# Replacements in an antibody Fv against a TIGR02450 family Trp-rich protein

The target was a TIGR02450 family Trp-rich protein from Pseudomonadota. Its site consisted mainly of strands and loops, mixing hydrophobic and charged side chains.

Target sequence: MDAMTTKPAPVPRLSPRKLRLSKWTAVAPSNKEKHFLVVELVEPVREGGVVEEIVLEAVHSRRRQTMPWRALTDAASWRQGWL

Starting Fv: VH: EVQLVQSGAEVKKPGASVKVSCKASGYTFTRYYIHWVRQAPGQGLEWIGGINPKDGETKYRRKFQGRVTMTADTSTSTVYMELSSLRSEDTAVYYCTRGGPSTAASGLYYWGQGTLVTVSS VL: DVQVTQSPSSLSASVGDRVTITCRSSQSYSSGPGHSGLSWYLHKPGKAPQLLIYGANWRFSGVPDRFSGSGSGTDFTLTISSLQPEDFATYYCLQVYGDTFTFGQGTKVEIK

The predicted pose of the binder on its target:
């Protein structure tokens, strides 16, 4: 298959300002960590800047991880909602 | 803009102590751990320890346990690292550094300019 | 204690080359899907270290896309897809296990 005939489906558009409290499912869970919640938007480095990072919390373990919010757009890793 | 500004170079004799300061600005001081990392001449980077400025809780690499004390002053947004019983092998550049808002999988995002500590007889 | 070993200890390469550096730890830090306590740093003499990659494969803000990270468990790789003159430096991986931080010994990249 070539890139012209198998264009991936459009990645869902995310707005970082609307991500707080959003629910996510790991496609390949480990450590019993399947369901996640965005608990924090990390303040931009510069005042007036855009949010680049979020804090994601595993529901089961309450473990928190700082990550770029754009990582959630990787459909091989994440699905929106608790599925 | 996140900045970490360290105190100036120090020259010490073996057996003395040194206290290096790291003044933080541009972020909420108490939300992030501060770590100390050093590099001796011709050597790699070596983690010394870290402090939670909110409550003063510290963790030290075992090698430094008993010789290092880290403290934080929230009124000045400043962290201190004191290393005692200095030896020639403690000659190094000492860096303070700040990670992300959590300890999991975060890198060390921001670094001070470094402080050269020279221990010579 | 966690032991972290980089390979190679040094290498020589030309501008434009693809460079690969590996980092192996004695213990796996499991931080969940797509996450590990592994990060990569660039360090030049007389300057503070600079974060390149965190979480094994996330580029830090402002890092050129020629830098990429991969791996999981105990084995991790930093790749520079097309080496530039400013990439002459020593590279370190950092493994976080619990609240303990362990650097690899470093990899010096020299331009021929």
């Amino acid at each position: 298959m070539d890139a012209m005939t198998t264009k991936p489906a459009p990645v869902p558009r995310l707005s970082p300002r609307k991500l707080r409290l959003s629910k996510w499912t790991a496609v390949a869970p480990s450590n019993k960590e399947k369901h996640f919640l965005v608990v924090e938007l990390v303040e931009p480095v510069r005042e007036g800047g855009v949010v680049e990072e979020i804090v994601l919390e595993a529901v089961h373990s309450r473990r928190r991880q700082t990550m770029p919010w754009r990582a959630l757009t990787d459909a091989a890793s994440w699905r929106q909602g608790w599925l | 803009e996140v900045q970490l500004v360290q105190s100036g170079a120090e020259v010490k004799k073996p057996g003395a102590s040194v206290k290096v300061s790291c003044k933080a600005s541009g972020y909420t001081f108490t939300r992030y751990y501060i770590h100390w990392v050093r590099q001796a001449p011709g050597q790699g980077l070596e983690w010394i320890g870290g402090i939670n400025p909110k409550d003063g809780e510290t963790k030290y690499r075992r090698k430094f346990q008993g010789r290092v004390t880290m403290t934080a002053d929230t009124s000045t947004s400043t962290v201190y690292m004191e290393l005692s019983s200095l030896r020639s092998e403690d000659t190094a550049v000492y860096y303070c550094t700040r990670g992300g808002p959590s300890t999991a999988a975060s890198g060390l995002y921001y670094w001070g300019q470094g402080t050269l500590v020279t221990v010579s007889s | 204690d966690v032991q972290v070993t980089q390979s190679p200890s040094s290498l020589s390469a030309s501008v434009g080359d693809r460079v690969t550096i590996t980092c192996r730890s004695s213990q796996s830090y499991s931080s969940g899907p797509g996450h590990s306590g592994l990060s990569w740093y660039l360090h030049k003499p007389g300057k503070a270290p600079q974060l390149l990659i965190y979480g094994a494969n996330w580029r830090f803000s402002g890092v050129p896309d020629r830098f990429s990270g991969s791996g999981s468990g105990t084995d991790f790789t930093l790749t520079i897809s097309s080496l530039q003159p400013e990439d002459f430096a020593t590279y370190y991986c950092l493994q976080v296990y619990g609240d303990t931080f362990t650097f690899g010994q470093g990899t010096k990249v020299e331009i021929k």

All structures and binding effects here, however plausible, were computed rather than measured. HC and LC mark the binder's heavy and light chains, numbered sequentially rather than by an antibody scheme; residues without either label belong to the target. Each mutant was made from the template, the best design up to that point.

## Mutant 1: HC P101L/LC Y54F

HC Pro101, in CDR-H3, rested against target Val42, Val55 and Thr66. Framework residue LC Tyr54 hydrogen-bonded to Glu53 and touched Pro68. Predicted binding by this mutant trailed that of the template. It had no reliable pose, so losing proline's rigidity could not be told apart from losing tyrosine's hydroxyl.

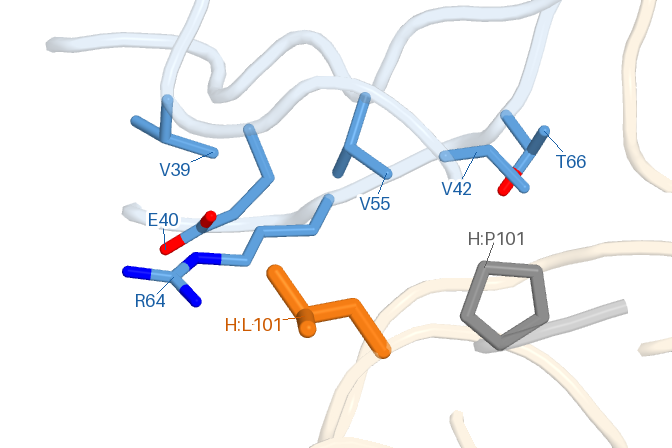
HC P101L near target Val42, Val55 and Thr66, with the old side chain gray, the new one orange and target residues blue. The close-ups each come from a single predicted structure, whose polar contacts are dashed; the text goes by what most predictions agree on, which may be fewer bonds.

## Mutant 2: HC Y32V/LC Y54A

HC Tyr32, in CDR-H1, grazed target Val42, while LC Tyr54 met Glu53 and Pro68. The change seemed to hurt predicted binding. The Fv could not be placed with confidence, perhaps because removing two rings left too little contact surface.

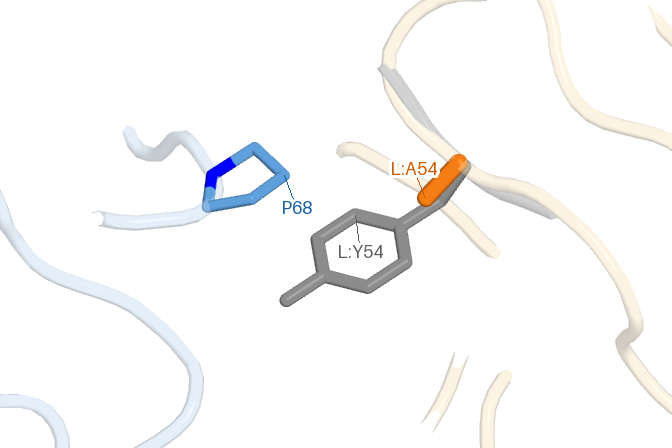
LC Y54A near target Pro68, with the old binder laid onto the new pose.

## Mutant 3: LC S30Y/G34F

In CDR-L1, LC Ser30 hydrogen-bonded to target Asn31, and LC Gly34 had no lasting contact. The mutant was predicted to engage the target more strongly than the template did, and took its place.

LC Phe34 nestled against Phe36, Leu56, Arg63, Arg64 and Gln65, whereas LC Tyr30 only brushed Arg63. LC Trp58 also reached Ala71. Covering a partly hydrophobic patch with the phenyl ring probably helped, though this pair did not isolate the effect.

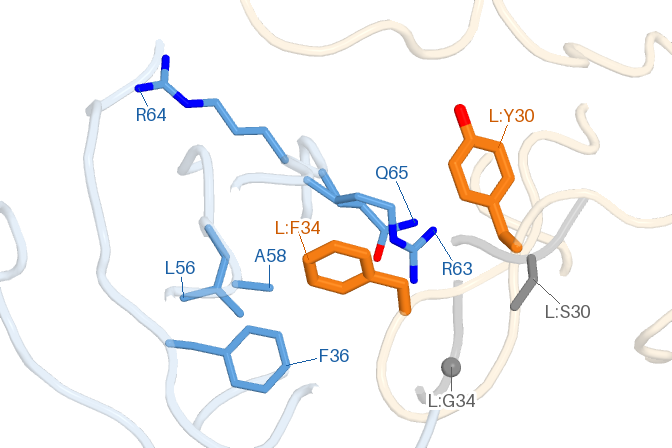
LC S30Y/G34F near target Phe36, Leu56 and Arg63, with the old binder superposed.

## Mutant 4: LC F34Y/Y54F

LC Phe34 covered the target's Phe36–Leu56 patch, and LC Tyr54 contacted Glu53, Met67 and Pro68. Predicted binding fell far behind that of the template. No dependable pose emerged. Burying a hydroxyl against the patch may have been costly, but the second replacement could also have contributed.

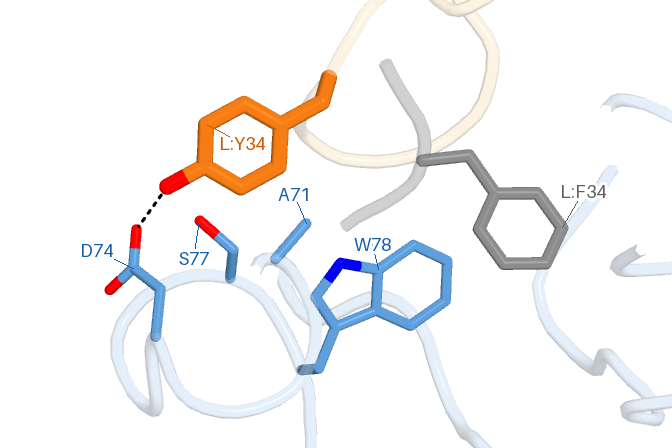
LC F34Y with target Ala71, Asp74, Ser77 and Trp78, the old binder laid onto the new pose.

## Mutant 5: LC F34G

This reversion took the ring off the Phe36–Leu56 patch while retaining LC Tyr30. The change appeared to weaken computed binding. LC Gly34 merely skimmed Gln65. The single replacement showed that the phenylalanine itself contributed, probably by burying nonpolar surface.

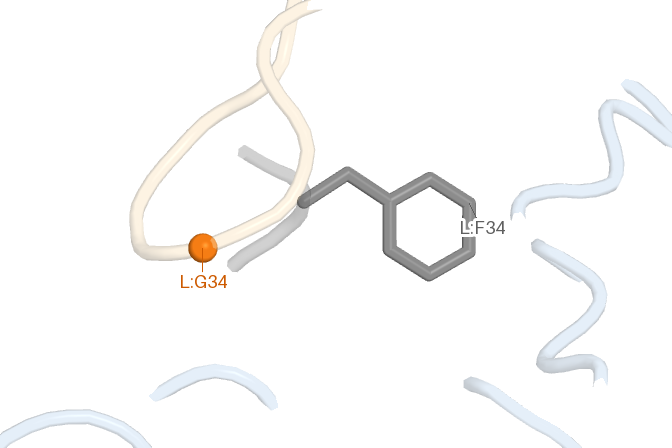
LC F34G with the old binder superposed and no target residue close enough to draw.

## Mutant 6: HC A104K/Y110D

In CDR-H3, HC Ala104 sat against target Val55, Arg64 and Gln65, and HC Tyr110 grazed Val45. The modelled mutant engaged the target far less strongly than the template did.

HC Lys104 found no stable partner, while HC Asp110 still grazed Val45. Other contacts shifted, with HC Pro101 losing Val55 and LC Trp58 losing Gln65. A long cation may have fitted poorly beside Arg64, although it was not tested alone.

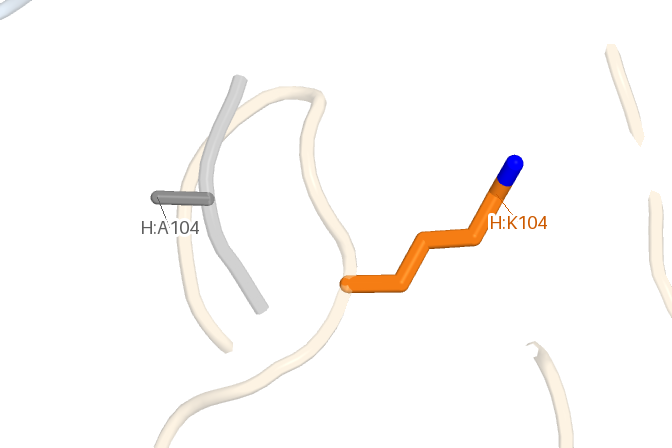
HC A104K with the old binder superposed and no target residue within drawing range.

## Mutant 7: LC F34L/Y54K

LC Phe34 spanned target Phe36, Leu56 and Arg63 through Gln65, while LC Tyr54 met Glu53, Met67 and Pro68. Predicted binding trailed the template's by a wide margin.

LC Leu34 kept only Phe36 and Leu56. LC Lys54 formed a salt bridge with Glu53 but gave up Met67 and Pro68, and HC Tyr32 lost a hydrogen bond to Glu43. The charge pair apparently could not repay the lost contacts.

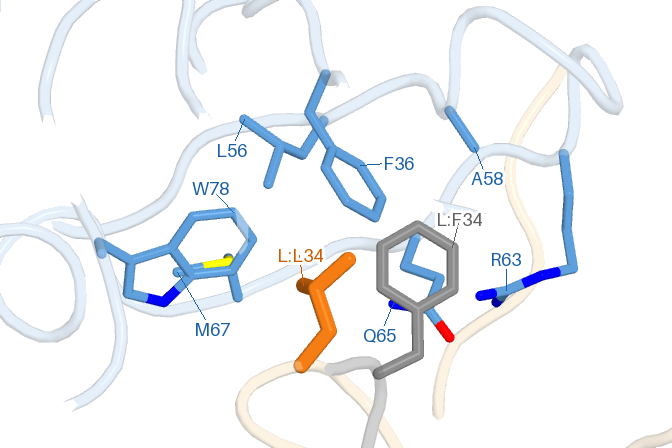
LC F34L near target Phe36, Leu56, Arg63 and Gln65.

## Mutant 8: LC F34S

Serine replaced the ring lying on target Phe36 and Leu56. The change seemed to hurt predicted binding badly. The model gave no trustworthy pose. A small polar group presumably suited the patch poorly, though no contacts explained why it fared worse than glycine.

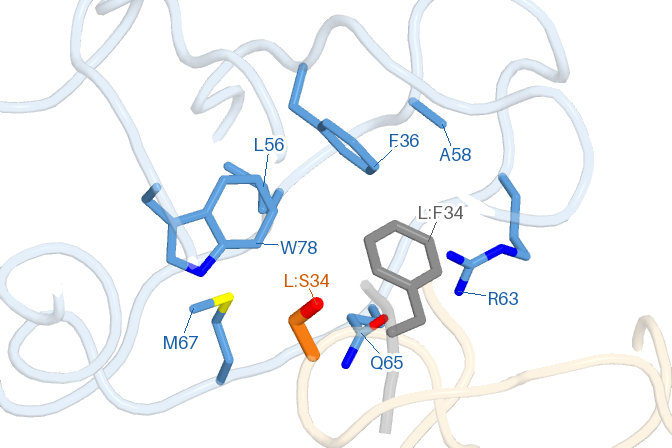
LC F34S near target Phe36, Leu56 and Met67.

## Mutant 9: HC Y32R/LC Y54R

HC Tyr32 touched target Val42 and hydrogen-bonded to Glu43, while LC Tyr54 met Glu53, Met67 and Pro68. The mutant was expected to engage the target much less strongly than the template did. Its placement was uncertain. Nearby glutamates apparently were not enough to make two arginines good substitutes for the rings.

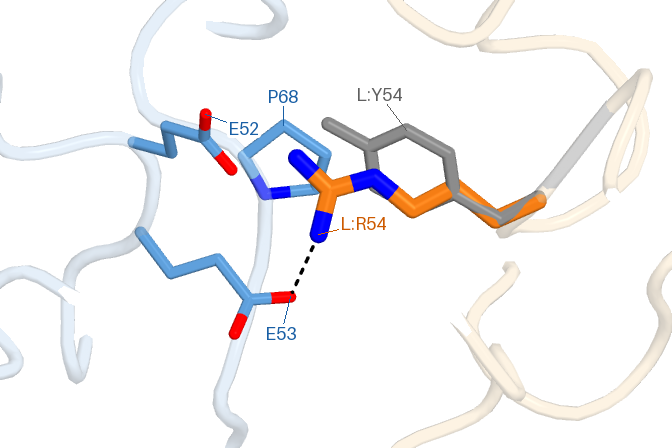
LC Y54R near target Glu52, Glu53 and Pro68, with the old binder superposed.

## Mutant 10: HC S106R/LC Y54M

HC Ser106, in CDR-H3, lightly touched target Thr66, and LC Tyr54 lay against Met67 and Pro68 while bonding to Glu53. Computed binding lagged far behind the template's. No convincing pose was found. Crowding by arginine and loss of the aromatic face were both possible causes.

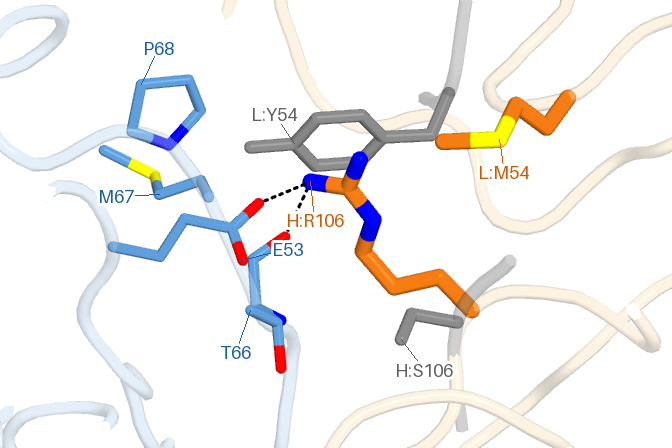
HC S106R/LC Y54M near target Glu53, Thr66, Met67 and Pro68.

## Mutant 11: HC T103W

HC Thr103, in CDR-H3, hydrogen-bonded to target Glu40 and leaned on Arg64. The change appeared to hurt modelled binding. HC Trp103 made no consistent contact, and HC Ala104 lost Val55 and Arg64, although LC Tyr30 gained a hydrogen bond to Arg63. The bulky indole may have displaced the loop.

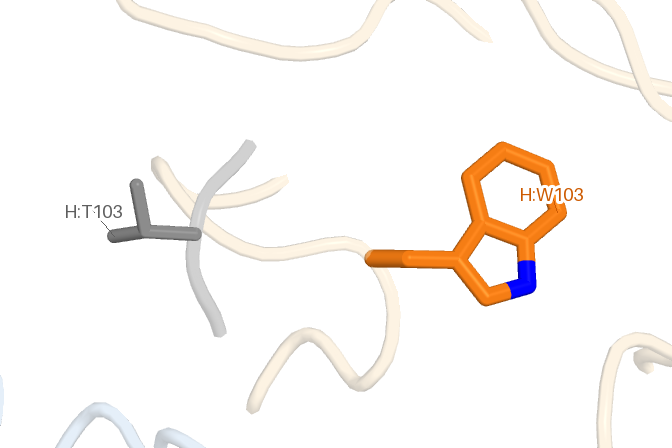
HC T103W with the old binder superposed and no target residue near enough to show.

## Mutant 12: HC T103P/LC H35N

HC Thr103 contacted target Glu40 and Arg64, and LC His35, in CDR-L1, bonded through its backbone to Gln65. In the prediction, this mutant engaged the target far more weakly than the template did. Its pose remained unresolved. Proline might have distorted CDR-H3, but its effect was inseparable from the asparagine's.

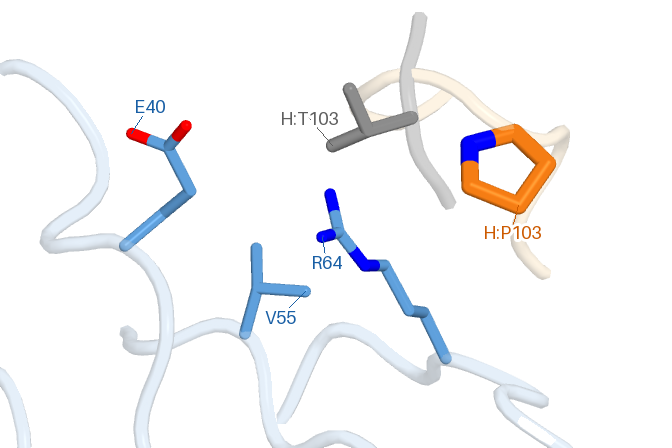
HC T103P near target Glu40, Val55 and Arg64.

## Mutant 13: LC F34D

LC Phe34 touched target Arg63, Arg64 and Gln65 as well as Phe36 and Leu56. Predicted binding by the aspartate mutant fell far short of the template's. No reliable pose resulted. The cost of stripping water from a carboxylate probably outweighed any attraction to the arginines.

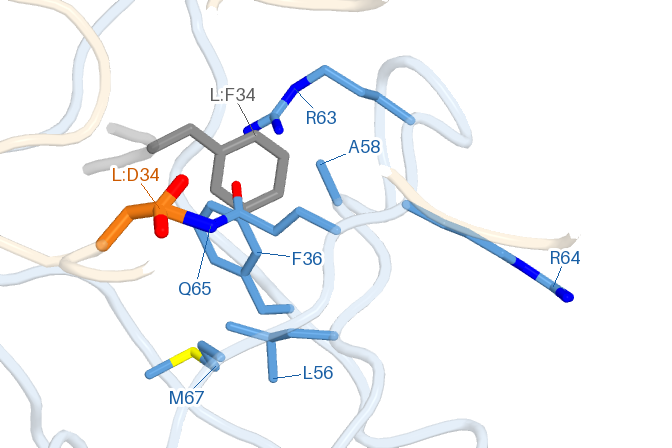
LC F34D near target Phe36, Leu56, Arg63 and Arg64.

## Mutant 14: HC T103K/Y109F

HC Thr103 bonded to target Glu40 and touched Arg64. HC Tyr109, also in CDR-H3, lay against Glu53 and hydrogen-bonded to it. The change seemed to help predicted binding, and this mutant became the template.

HC Lys103 only brushed Arg64, while HC Phe109 pressed against Glu53 and Thr66. HC Glu1 gained a salt bridge with Arg46, and HC Val2 gained packing and a backbone hydrogen bond with Val45. Glu53 lost its hydrogen bonds from both HC 109 and LC Tyr54. A shift in the Fv's seating may have repaid those losses, but neither replacement could be credited alone.

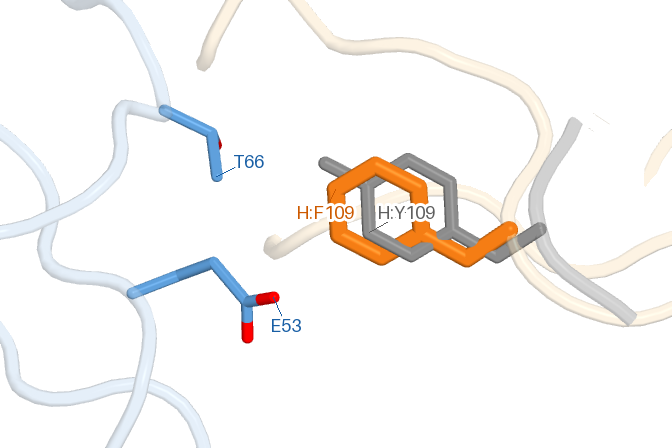
HC Y109F near target Glu53 and Thr66.

## Mutant 15: HC Y32T/F109Y

HC Tyr32 bonded to the backbone and side chain of target Glu43, and HC Phe109 touched Glu53 and Thr66. The mutant was predicted to engage the target less strongly than the template did.

HC Thr32 had no lasting contact. Both hydrogen bonds to Glu53 returned, but the HC N-terminus let go of Val45 and Arg46. This suggested that holding the Glu43–Arg46 loop mattered more than bonding to Glu53.

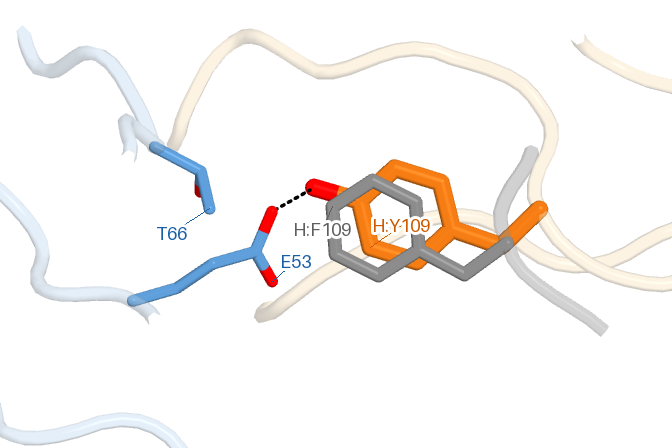
HC F109Y near target Glu53 and Thr66.

## Mutant 16: HC G100T

HC Gly100, in CDR-H3, made only glancing contact with target Thr66. Predicted binding by this mutant surpassed that of the template, and the replacement was carried forward.

HC Thr100 settled against Thr66, and HC Tyr32 regained Val42. HC Ala104 formed backbone hydrogen bonds to Thr66 as HC Ala105 lost its own to Arg64, Gln65 and Thr66. Threonine probably filled a small gap and realigned the loop along the strand.

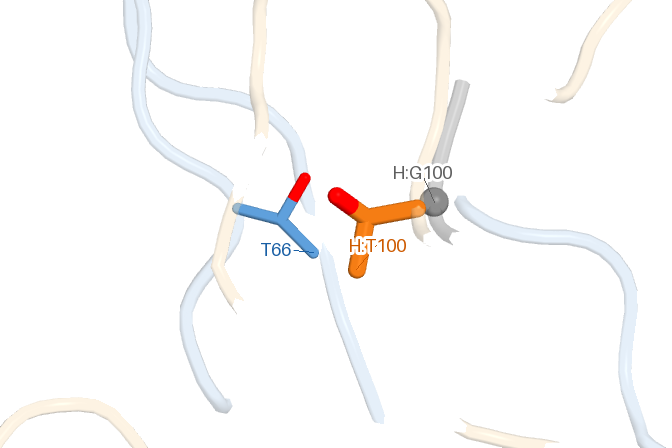
HC G100T beside target Thr66.

## Mutant 17: LC F34D

In the updated template, LC Phe34 touched target Met67 in addition to Phe36, Leu56 and Arg63 through Gln65. The change seemed to hurt computed binding severely. Aspartate again gave no dependable pose, consistent with a patch that disfavored buried charge.

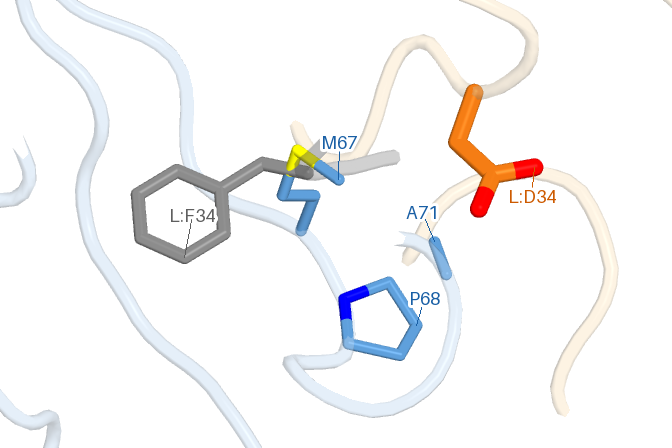
LC F34D with target Met67, Pro68 and Ala71, the old binder laid onto the new pose.

## Final design and target preferences

Mutant 16 was the best overall, combining HC G100T/T103K/Y109F with LC S30Y/G34F. Its interface was modelled with confidence, and its predicted binding far exceeded that of the starting Fv.

Final Fv: VH: EVQLVQSGAEVKKPGASVKVSCKASGYTFTRYYIHWVRQAPGQGLEWIGGINPKDGETKYRRKFQGRVTMTADTSTSTVYMELSSLRSEDTAVYYCTRGTPSKAASGLFYWGQGTLVTVSS VL: DVQVTQSPSSLSASVGDRVTITCRSSQSYYSGPFHSGLSWYLHKPGKAPQLLIYGANWRFSGVPDRFSGSGSGTDFTLTISSLQPEDFATYYCLQVYGDTFTFGQGTKVEIK

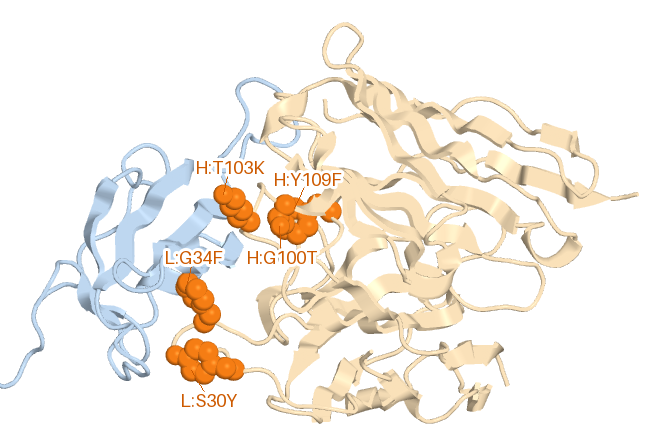
The final complex, with the target pale blue, the binder pale orange and side chains that differ from the start as orange spheres.

The predictions most clearly favored phenylalanine at LC 34, covering target Phe36, Leu56 and the adjoining strand. Along Thr66 they favored compact CDR-H3 residues: threonine at HC 100, beside the retained HC Pro101 and HC Ala104. HC Lys103 and HC Phe109 were supported only as a pair. The best designs also kept HC Tyr32 against Glu43 and LC Tyr54 against Met67 and Pro68; every mutant replacing either fared worse, though neither was replaced alone.

The predictions argued against glycine, serine or aspartate at LC 34 and tryptophan at HC 103. More tentatively, they disfavored long cations at HC 104 and HC 106, and trading interface rings for charged side chains merely because an opposite charge lay nearby.